Researcher: The surface this minibinder covers is a largely hydrophobic patch of helices, bordered by charged residues, loops and strands, on the terminal protein from Actinomycetes.

The target sequence is: MARKPLSRTAYSRIADSLADYGSVVDNQINVVRAAKELRVTQTAVREVLRAERGKMQSEFFGKLTGRRGSDTSGRPGSANLKAQLLAAYGPGKRSEINTAAAARDLGVSRRTVERWLAPEGRQRIAKPRAETLKALAHKAKRAASTQSARRAAMSTMRSSKQGKALAKYGGKIRIDAVQGPGPREYARDRLITLALTPDQVEAMWSAYERGGDKGMTDWMNTRAQDYVGGWEFFQINSFDVER

The 76-residue starting binder is: MEDKKYSKKEYDEVISLIRRWYYKYVKGRSPEEQEKEMEKLIKILRKKGLSSYTSRLMILIFFLHLDQVAAAKAKQ

This is the structural model for those sequences.
Amino acid sequence: MARKPLSRTAYSRIADSLADYGSVVDNQINVVRAAKELRVTQTAVREVLRAERGKMQSEFFGKLTGRRGSDTSGRPGSANLKAQLLAAYGPGKRSEINTAAAARDLGVSRRTVERWLAPEGRQRIAKPRAETLKALAHKAKRAASTQSARRAAMSTMRSSKQGKALAKYGGKIRIDAVQGPGPREYARDRLITLALTPDQVEAMWSAYERGGDKGMTDWMNTRAQDYVGGWEFFQINSFDVER
Amino acid sequence: MEDKKYSKKEYDEVISLIRRWYYKYVKGRSPEEQEKEMEKLIKILRKKGLSSYTSRLMILIFFLHLDQVAAAKAKQ
């Protein structure tokens, strides 16, 4: 059926070359065709796709684990330092970052980690060594990469006030996506809201723990069958979970 | 209706818009300003029939390309 998915407008060919895909995690762009049609280098196409996948992974991780603002992309850099510390080590009891865990794992003093996080104006030792930034970026990426790591990170959400309320009373998820009720040719950008029972919240968290972004998007597609039979998500733009 | 083909002239209009937007509103601005201006352009491309995903990818890819072109010219 849907060999030509969306539209016969002047822009349909651009959309087909850039967006011929199922889920966010399974996206596959024809790099050669996209570069030719956009009159850009293939390197630019590949770099953006890599960055966007990293951004989406970070958003799934942060929104589901409760570590919002995490950077799990794996790209080293001092500009993302706090975001990667949050991804890898989570919050402390009364601080935004678990500096003790970070210090132990990175092989530096706790005071050194605190100096990395110091407010503007106290930045004498604000930049870690390049080796440390690379190790941190790797560790932050791994926080989203395996079932055991995602389960550990999910303890942040599960132990939070919001997470406990979601687990007890349920909530809702708002999903902004290319989606629709049947053949892909009827899919378009839409925003829908789905109510979640406590059991559905737990199923959502468990799906992410087990399967990461793919587990989450598979759960979304399954959940949508209770909304409207045949409803499908083709490309997730964003989502938010709230009470 | 026959032999109607997607032409590069139709494509050029979109690319021209993205290029003008980059130089007018995005180049040299803070990351926060760049994001705001990009969101506005996404809305415009959506009105032209492109999904948010396609619009975002086109914009990001083309802006990176333009940054690279500008960097190459600065070395000459």
């Amino acid at each position: 059926m849907a060999r030509k998915p969306l539209s016969r407008t002047a822009y349909s060919r651009i959309a087909d070359s850039l967006a011929d895909y199922g889920s966010v995690v399974d996206n596959q762009i024809n790099v050669v065709r996209a570069a030719k049609e956009l009159r850009v280098t293939q390197t630019a196409v590949r770099e953006v796709l890599r960055a966007e996948r990293g951004k989406m992974q970070s958003e799934f991780f942060g929104k589901l684990t409760g570590r919002r603002g995490s950077d799990t992309s794996g790209r080293p850099g001092s500009a993302n330092l706090k975001a990667q510390l949050l991804a890898a080590y989570g919050p402390g009891k009364r601080s935004e970052i678990n500096t003790a865990a970070a210090a132990r794992d990175l092989g530096v003093s706790r005071r050194t980690v605190e100096r990395w996080l110091a407010p503007e104006g106290r930045q004498r030792i604000a930049k870690p060594r390049a080796e440390t930034l690379k190790a941190l970026a790797h560790k932050a990426k791994r926080a989203a990469s395996t079932q055991s790591a995602r389960r550990a990170a999910m303890s942040t959400m599960r132990s939070s006030k919001q997470g406990k309320a979601l687990a007890k009373y349920g909530g809702k998820i708002r999903i902004d996506a290319v989606q629709g009720p049947g053949p892909r040719e009827y899919a378009r950008d839409r925003l829908i809201t789905l109510a979640l029972t406590p059991d559905q919240v737990e199923a959502m968290w468990s799906a992410y723990e087990r399967g990461g972004d793919k587990g989450m998007t598979d759960w979304m597609n399954t959940r949508a069958q209770d909304y409207v039979g045949g409803w499908e998500f083709f490309q997730i733009n964003s989502f938010d979970v709230e009470r | 209706m026959e032999d109607k083909k997607y032409s590069k002239k139709e494509y050029d209009e979109v690319i021209s818009l993205i290029r003008r937007w980059y130089y007018k509103y995005v180049k040299g601005r803070s990351p926060e300003e760049q994001e705001k201006e990009m969101e506005k352009l996404i809305k415009i491309l959506r009105k032209k029939g492109l999904s948010s995903y396609t619009s975002r990818l086109m914009i990001l890819i083309f802006f990176l390309h333009l940054d690279q072109v500008a960097a190459a010219k600065a070395k000459q």

How do the two fit together?

Modeller: The structures and binding changes I describe are all computed predictions, not measurements. The binder's third helix lies across target I14, L18, L38, V40, V45, V48 and L49. Around that patch, binder D12, R46 and R56 form salt bridges with target R39, D189 and E52, respectively. Each step is compared with the running best, initially the starting design.

Researcher: Should I expect M58S to boost binding?

Modeller: No, expect a decline. Binder M58, in the third helix, rests against target I14 and L38. With serine, the binder cannot be placed reliably, so its new contacts are unknown. A short polar side chain probably leaves that hydrophobic surface uncovered.

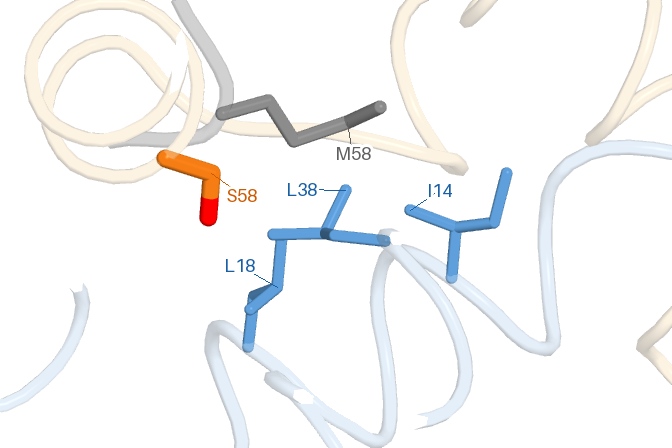
M58S is overlaid on the earlier pose near target I14, L18 and L38, with the old side chain gray, the new one orange and target residues blue. Throughout, dashed lines are the polar contacts of just the one model drawn; the text counts only contacts that most of the models share.

Researcher: Would the I15F variant be a stronger or a weaker candidate for binding?

Modeller: Neither; it is predicted to be about equivalent, so I15 stays. This first-helix isoleucine only grazes target L38, while phenylalanine makes fuller contact. However, the binder shifts, separating its M58 from target I14 and its L64 from target V48. The gain and losses may cancel.

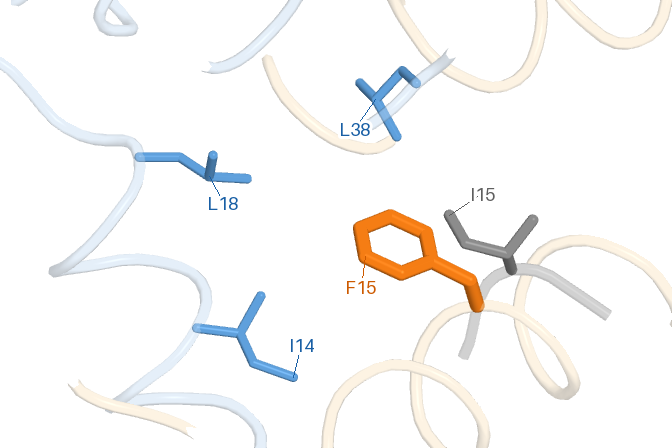
I15F is shown with target I14, L18 and L38.

Researcher: Does the L57F variant hold on to the target more tightly?

Modeller: Seemingly not; its predicted grip loosens. Binder L57, in the third helix, fits against target L49 and E52. The variant has no dependable modelled position. Phenylalanine is still hydrophobic, so I suspect the size or shape of its ring.

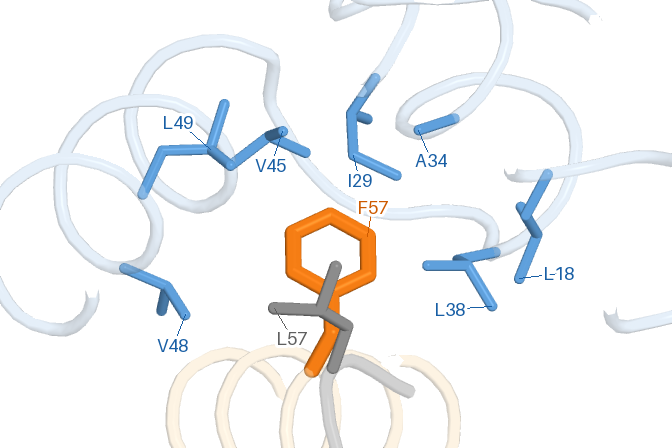
L57F is shown with target residues including I29, V48 and L49.

Researcher: Should I expect R56N to improve binding?

Modeller: No, a decline is predicted. Binder R56 reaches from the third helix to pair with target E52, though it also lies near the positive target K55. The variant's placement is uncertain, but short, neutral asparagine cannot form that salt bridge. Losing it probably outweighs any relief from repulsion.

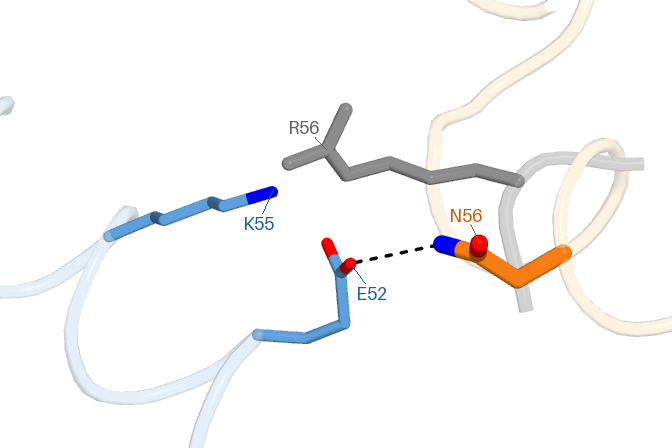
R56N is shown with target E52 and K55.

Researcher: Would L60F make a stronger or a weaker candidate?

Modeller: Weaker, the prediction suggests. Binder L60, a helical turn beyond L57, lies against target V48 and E52. No trustworthy arrangement emerges with phenylalanine, whose rigid ring may be too bulky for the helix to sit close.

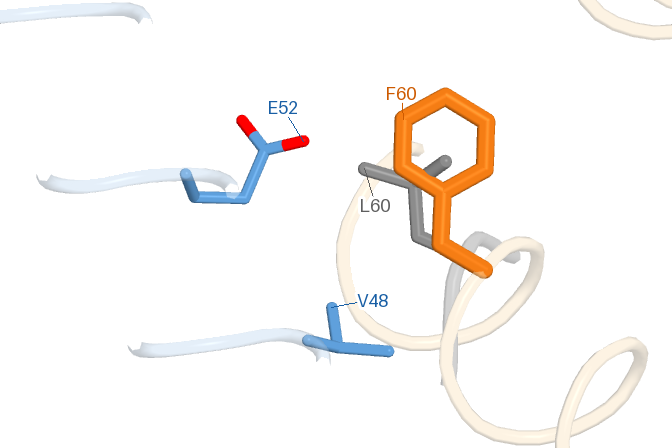
L60F is shown with target V48 and E52.

Researcher: Does Y6L+Y53W hold the target more tightly?

Modeller: Apparently not; the modelled grip loosens. Binder Y6, in a loop, touches target A10. Binder Y53, early in the third helix, contacts target N27 and Q235 and hydrogen-bonds to N27. Tryptophan is larger and lacks tyrosine's hydroxyl, which could disrupt that bond. But the new contacts are unresolved, and neither substitution can be blamed alone.

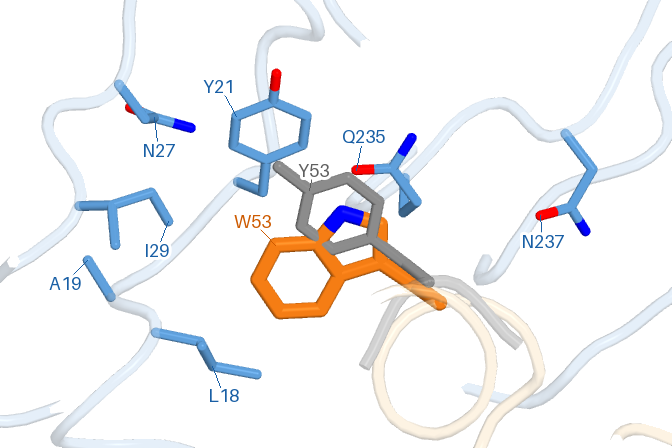
Y53W is shown with target residues including N27, Q235 and N237.

Researcher: Should I expect a boost from L57W?

Modeller: No, expect weaker binding. Tryptophan puts an even larger ring where leucine meets target L49 and E52, and again the binder has no clear placement. This is consistent with limited room at the site.

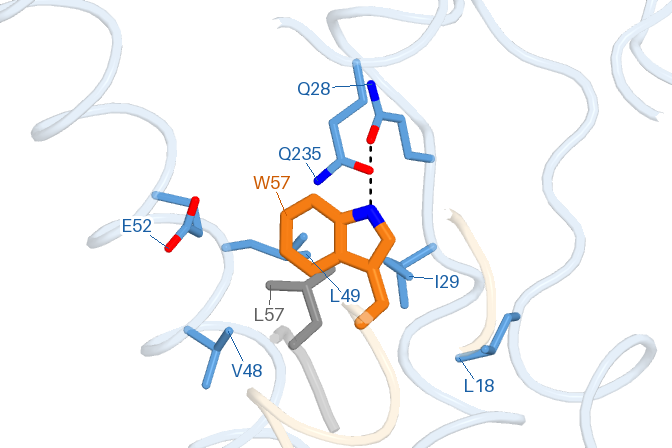
L57W is shown with target residues including I29, L49 and E52.

Researcher: Would K8D+S52A be a stronger or a weaker candidate?

Modeller: Stronger, by prediction, and it becomes the running best. Binder K8, in a loop, only brushes target R39, whereas D8 forms a salt bridge with target R13. A negative charge plausibly suits those arginines.

At the start of the third helix, A52 gives up serine's side-chain hydrogen bond to target D189, keeps the backbone one and touches target N237. Binder Y53 gains a backbone hydrogen bond to N237 too, while binder R46 loses its packing against D189. The substitutions arrive together, so I cannot divide the credit.

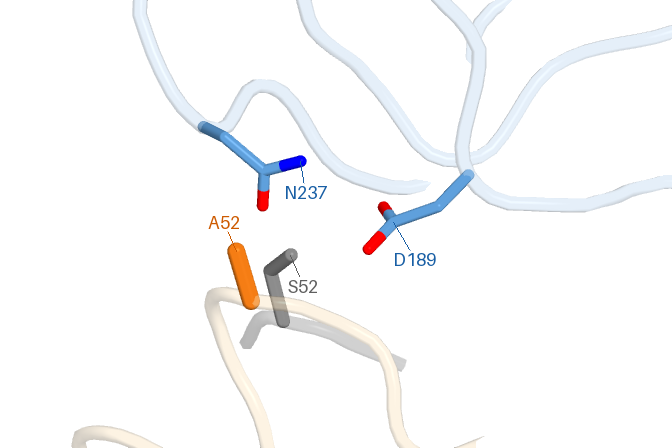
S52A is shown with target D189 and N237.

Researcher: Does adding L64I tighten the hold?

Modeller: Seemingly not; the predicted hold loosens. Binder L64, farther along the third helix, nestles against target A44, E47 and V48. The variant cannot be positioned with confidence. Isoleucine is the same size but branches closer to the backbone, so shape probably matters here.

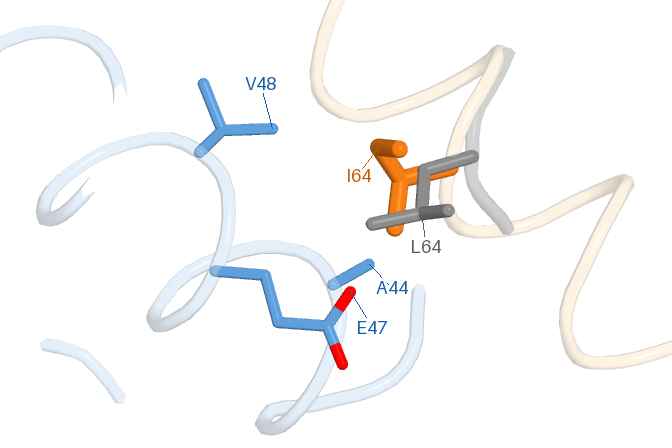
L64I is shown with target A44, E47 and V48.

Researcher: Should I expect M58Y to boost binding?

Modeller: No, expect a steep decline. Tyrosine puts a rigid ring and a polar hydroxyl where methionine meets target I14 and L38, and no reliable complex emerges. Taken with M58S, this suggests the site needs a side chain that is long, flexible and nonpolar.

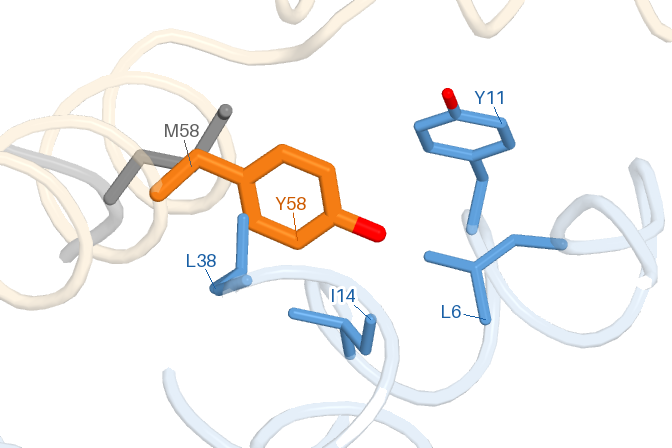
M58Y is shown with target L6, Y11, I14 and L38.

Researcher: Would A52R be a stronger or a weaker candidate?

Modeller: Stronger in the prediction, so it is carried forward. Like alanine, binder R52 touches target N237 and hydrogen-bonds through its backbone to target D189. Elsewhere, binder Y11 gains packing against target E37, and binder R46 regains it against D189. Positive charge may suit the acidic neighbourhood, although R52 forms no salt bridge itself.

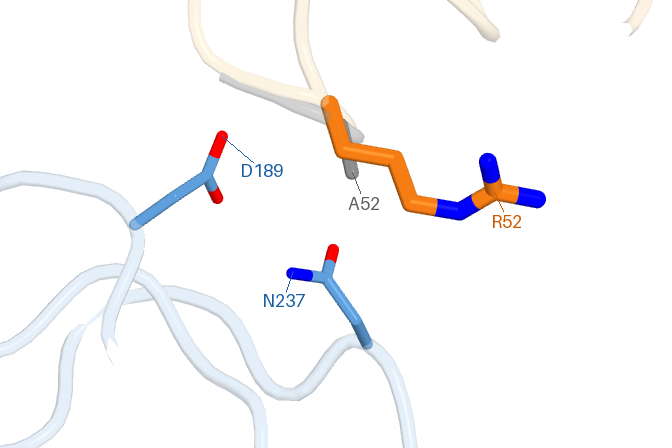
A52R is shown with target D189 and N237.

Researcher: Does the R52E variant hold on more tightly?

Modeller: Seemingly not; its computed grip loosens. The glutamate keeps the backbone bond to target D189 but loses contact with target N237. Binder R56 also loses its salt bridge to target E52, although binder Q68 gains a hydrogen bond to target T41. Repulsion from D189 is a plausible cause, and fits arginine's advantage over alanine.

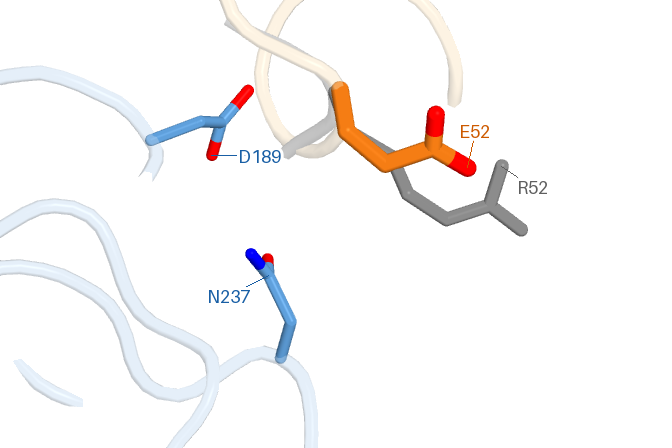
R52E is shown with target D189 and N237.

Researcher: Should I expect S7H to improve binding?

Modeller: Yes, a boost is predicted, and H7 joins the running best. In this binder loop, serine contacts target A10, whereas histidine only skims target R13. Meanwhile, binder E10 settles against target S7. Histidine's own contacts do not explain the gain, which may be indirect.

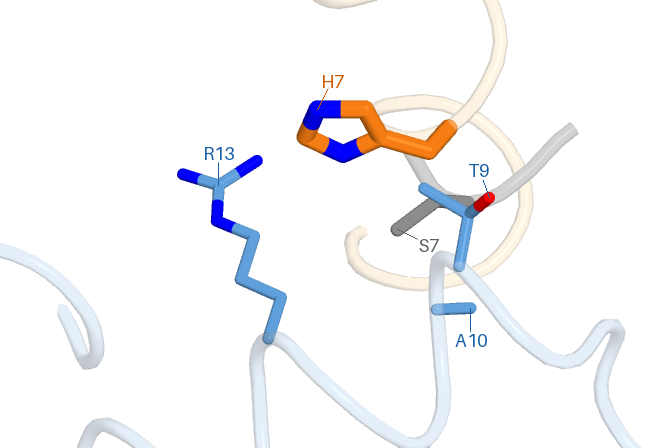
S7H is shown with target T9, A10 and R13.

Researcher: Would L57Y make a stronger or a weaker candidate?

Modeller: Weaker, as modelled. Tyrosine keeps leucine's contacts with target L49 and E52 and also reaches target I29 and V48. Yet binder E10 loses a hydrogen bond to the backbone of target S7. Accommodating the ring may disturb the fit elsewhere, so touching more residues need not help.

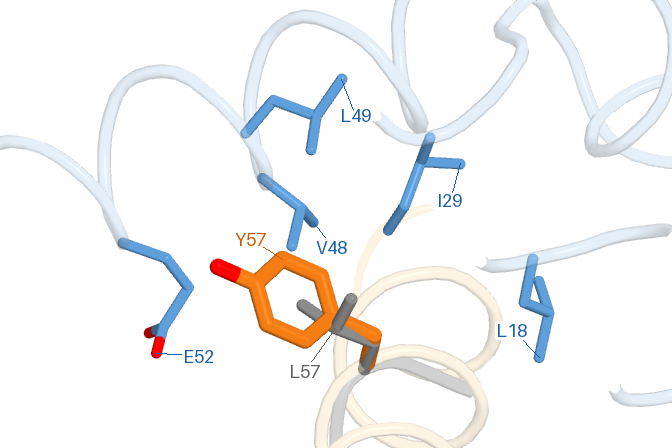
L57Y is shown with target L18, I29, V48, L49 and E52.

Researcher: Does L57H give a tighter hold?

Modeller: Apparently not; a looser one is predicted. Histidine keeps contact with target E52 but trades target L49 for I29. Binder Y53 gains a hydrogen bond to the backbone of target N27, while binder K48 and F62 lose packing against target L6 and L38, respectively. Every ring tried at position 57 fares worse, suggesting a preference for leucine's compact, aliphatic shape.

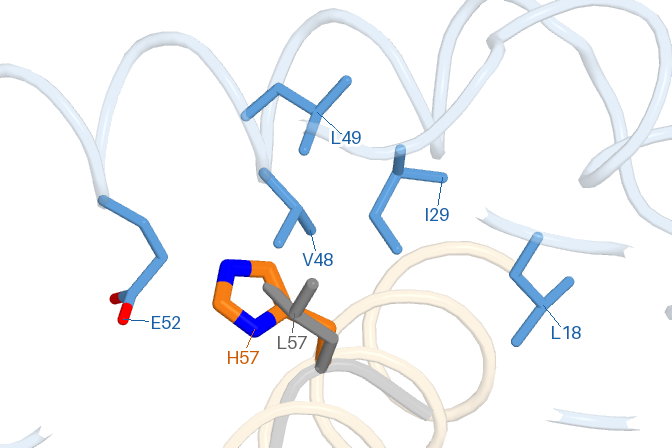
L57H is shown with target L18, I29, V48, L49 and E52.

Researcher: Should I expect R56Y+H65L to boost binding?

Modeller: No, expect a large drop. Tyrosine cannot keep binder R56's salt bridge to target E52. Binder H65, late in the third helix, touches target V40 and hydrogen-bonds to the backbone of target T41, a bond leucine's side chain cannot make. These losses may add up, but the variant's arrangement is uncertain and neither substitution is tested alone.

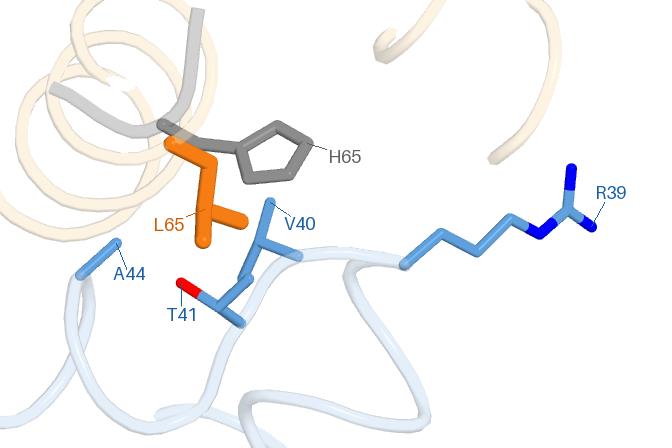
H65L is overlaid on the earlier pose near target R39, V40, T41 and A44.

Researcher: Would F62M be a stronger or a weaker candidate?

Modeller: Stronger, the prediction indicates, and it is kept. Binder F62, in the third helix, contacts target L38 and V40. Methionine retains only L38, but binder I15 now presses against that leucine too. A slimmer, flexible side chain may let the first and third helices settle around it.

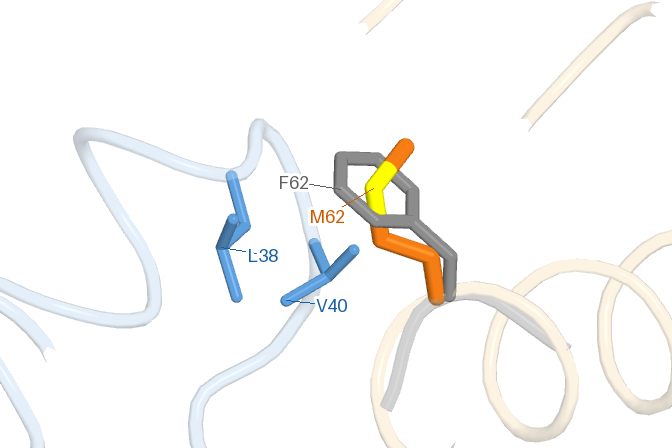
F62M is shown with target L38 and V40.

Researcher: Which design ranks best overall?

Modeller: The one carrying S7H+K8D+S52R+F62M relative to the start. It ranks far above the starting design for predicted binding, and its interface is modelled with confidence.

Its sequence is: MEDKKYHDKEYDEVISLIRRWYYKYVKGRSPEEQEKEMEKLIKILRKKGLSRYTSRLMILIMFLHLDQVAAAKAKQ

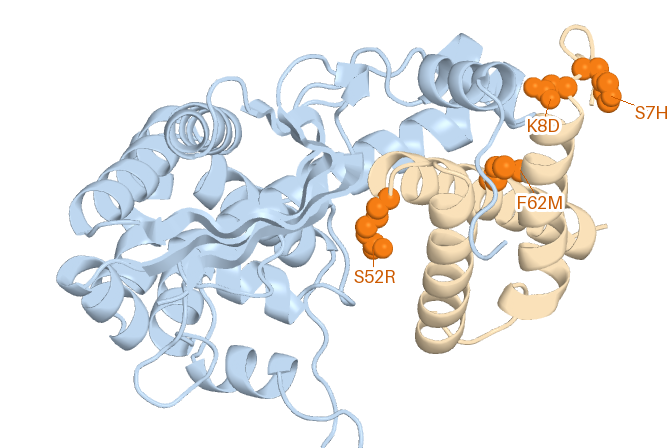
The final complex shows the target in pale blue and the binder in pale orange, with side chains that differ from the start as orange spheres.

Researcher: What does this target want from a binder?

Modeller: The predictions favor a third helix with a nonpolar, non-aromatic central face. That means leucines at binder positions 57, 60 and 64 along the target helix bearing V48 and L49, I61 against target L38, V45 and V48, and flexible methionines at 58 and 62 around target L38.

At the rim, they favor complementary charges: binder D12 by target R39, binder R56 by target E52, and binder R46 and R52 near target D189. The best design also keeps hydrogen bonds from binder Y53 to target N27 and from binder H65 to target T41. In the binder's early loop, H7 is favored for unclear reasons, while D8 is supported only as part of a pair.

They disfavor rings at binder positions 57 and 60, serine or tyrosine at 58, isoleucine at 64, a negative charge at 52 and giving up the arginine at 56.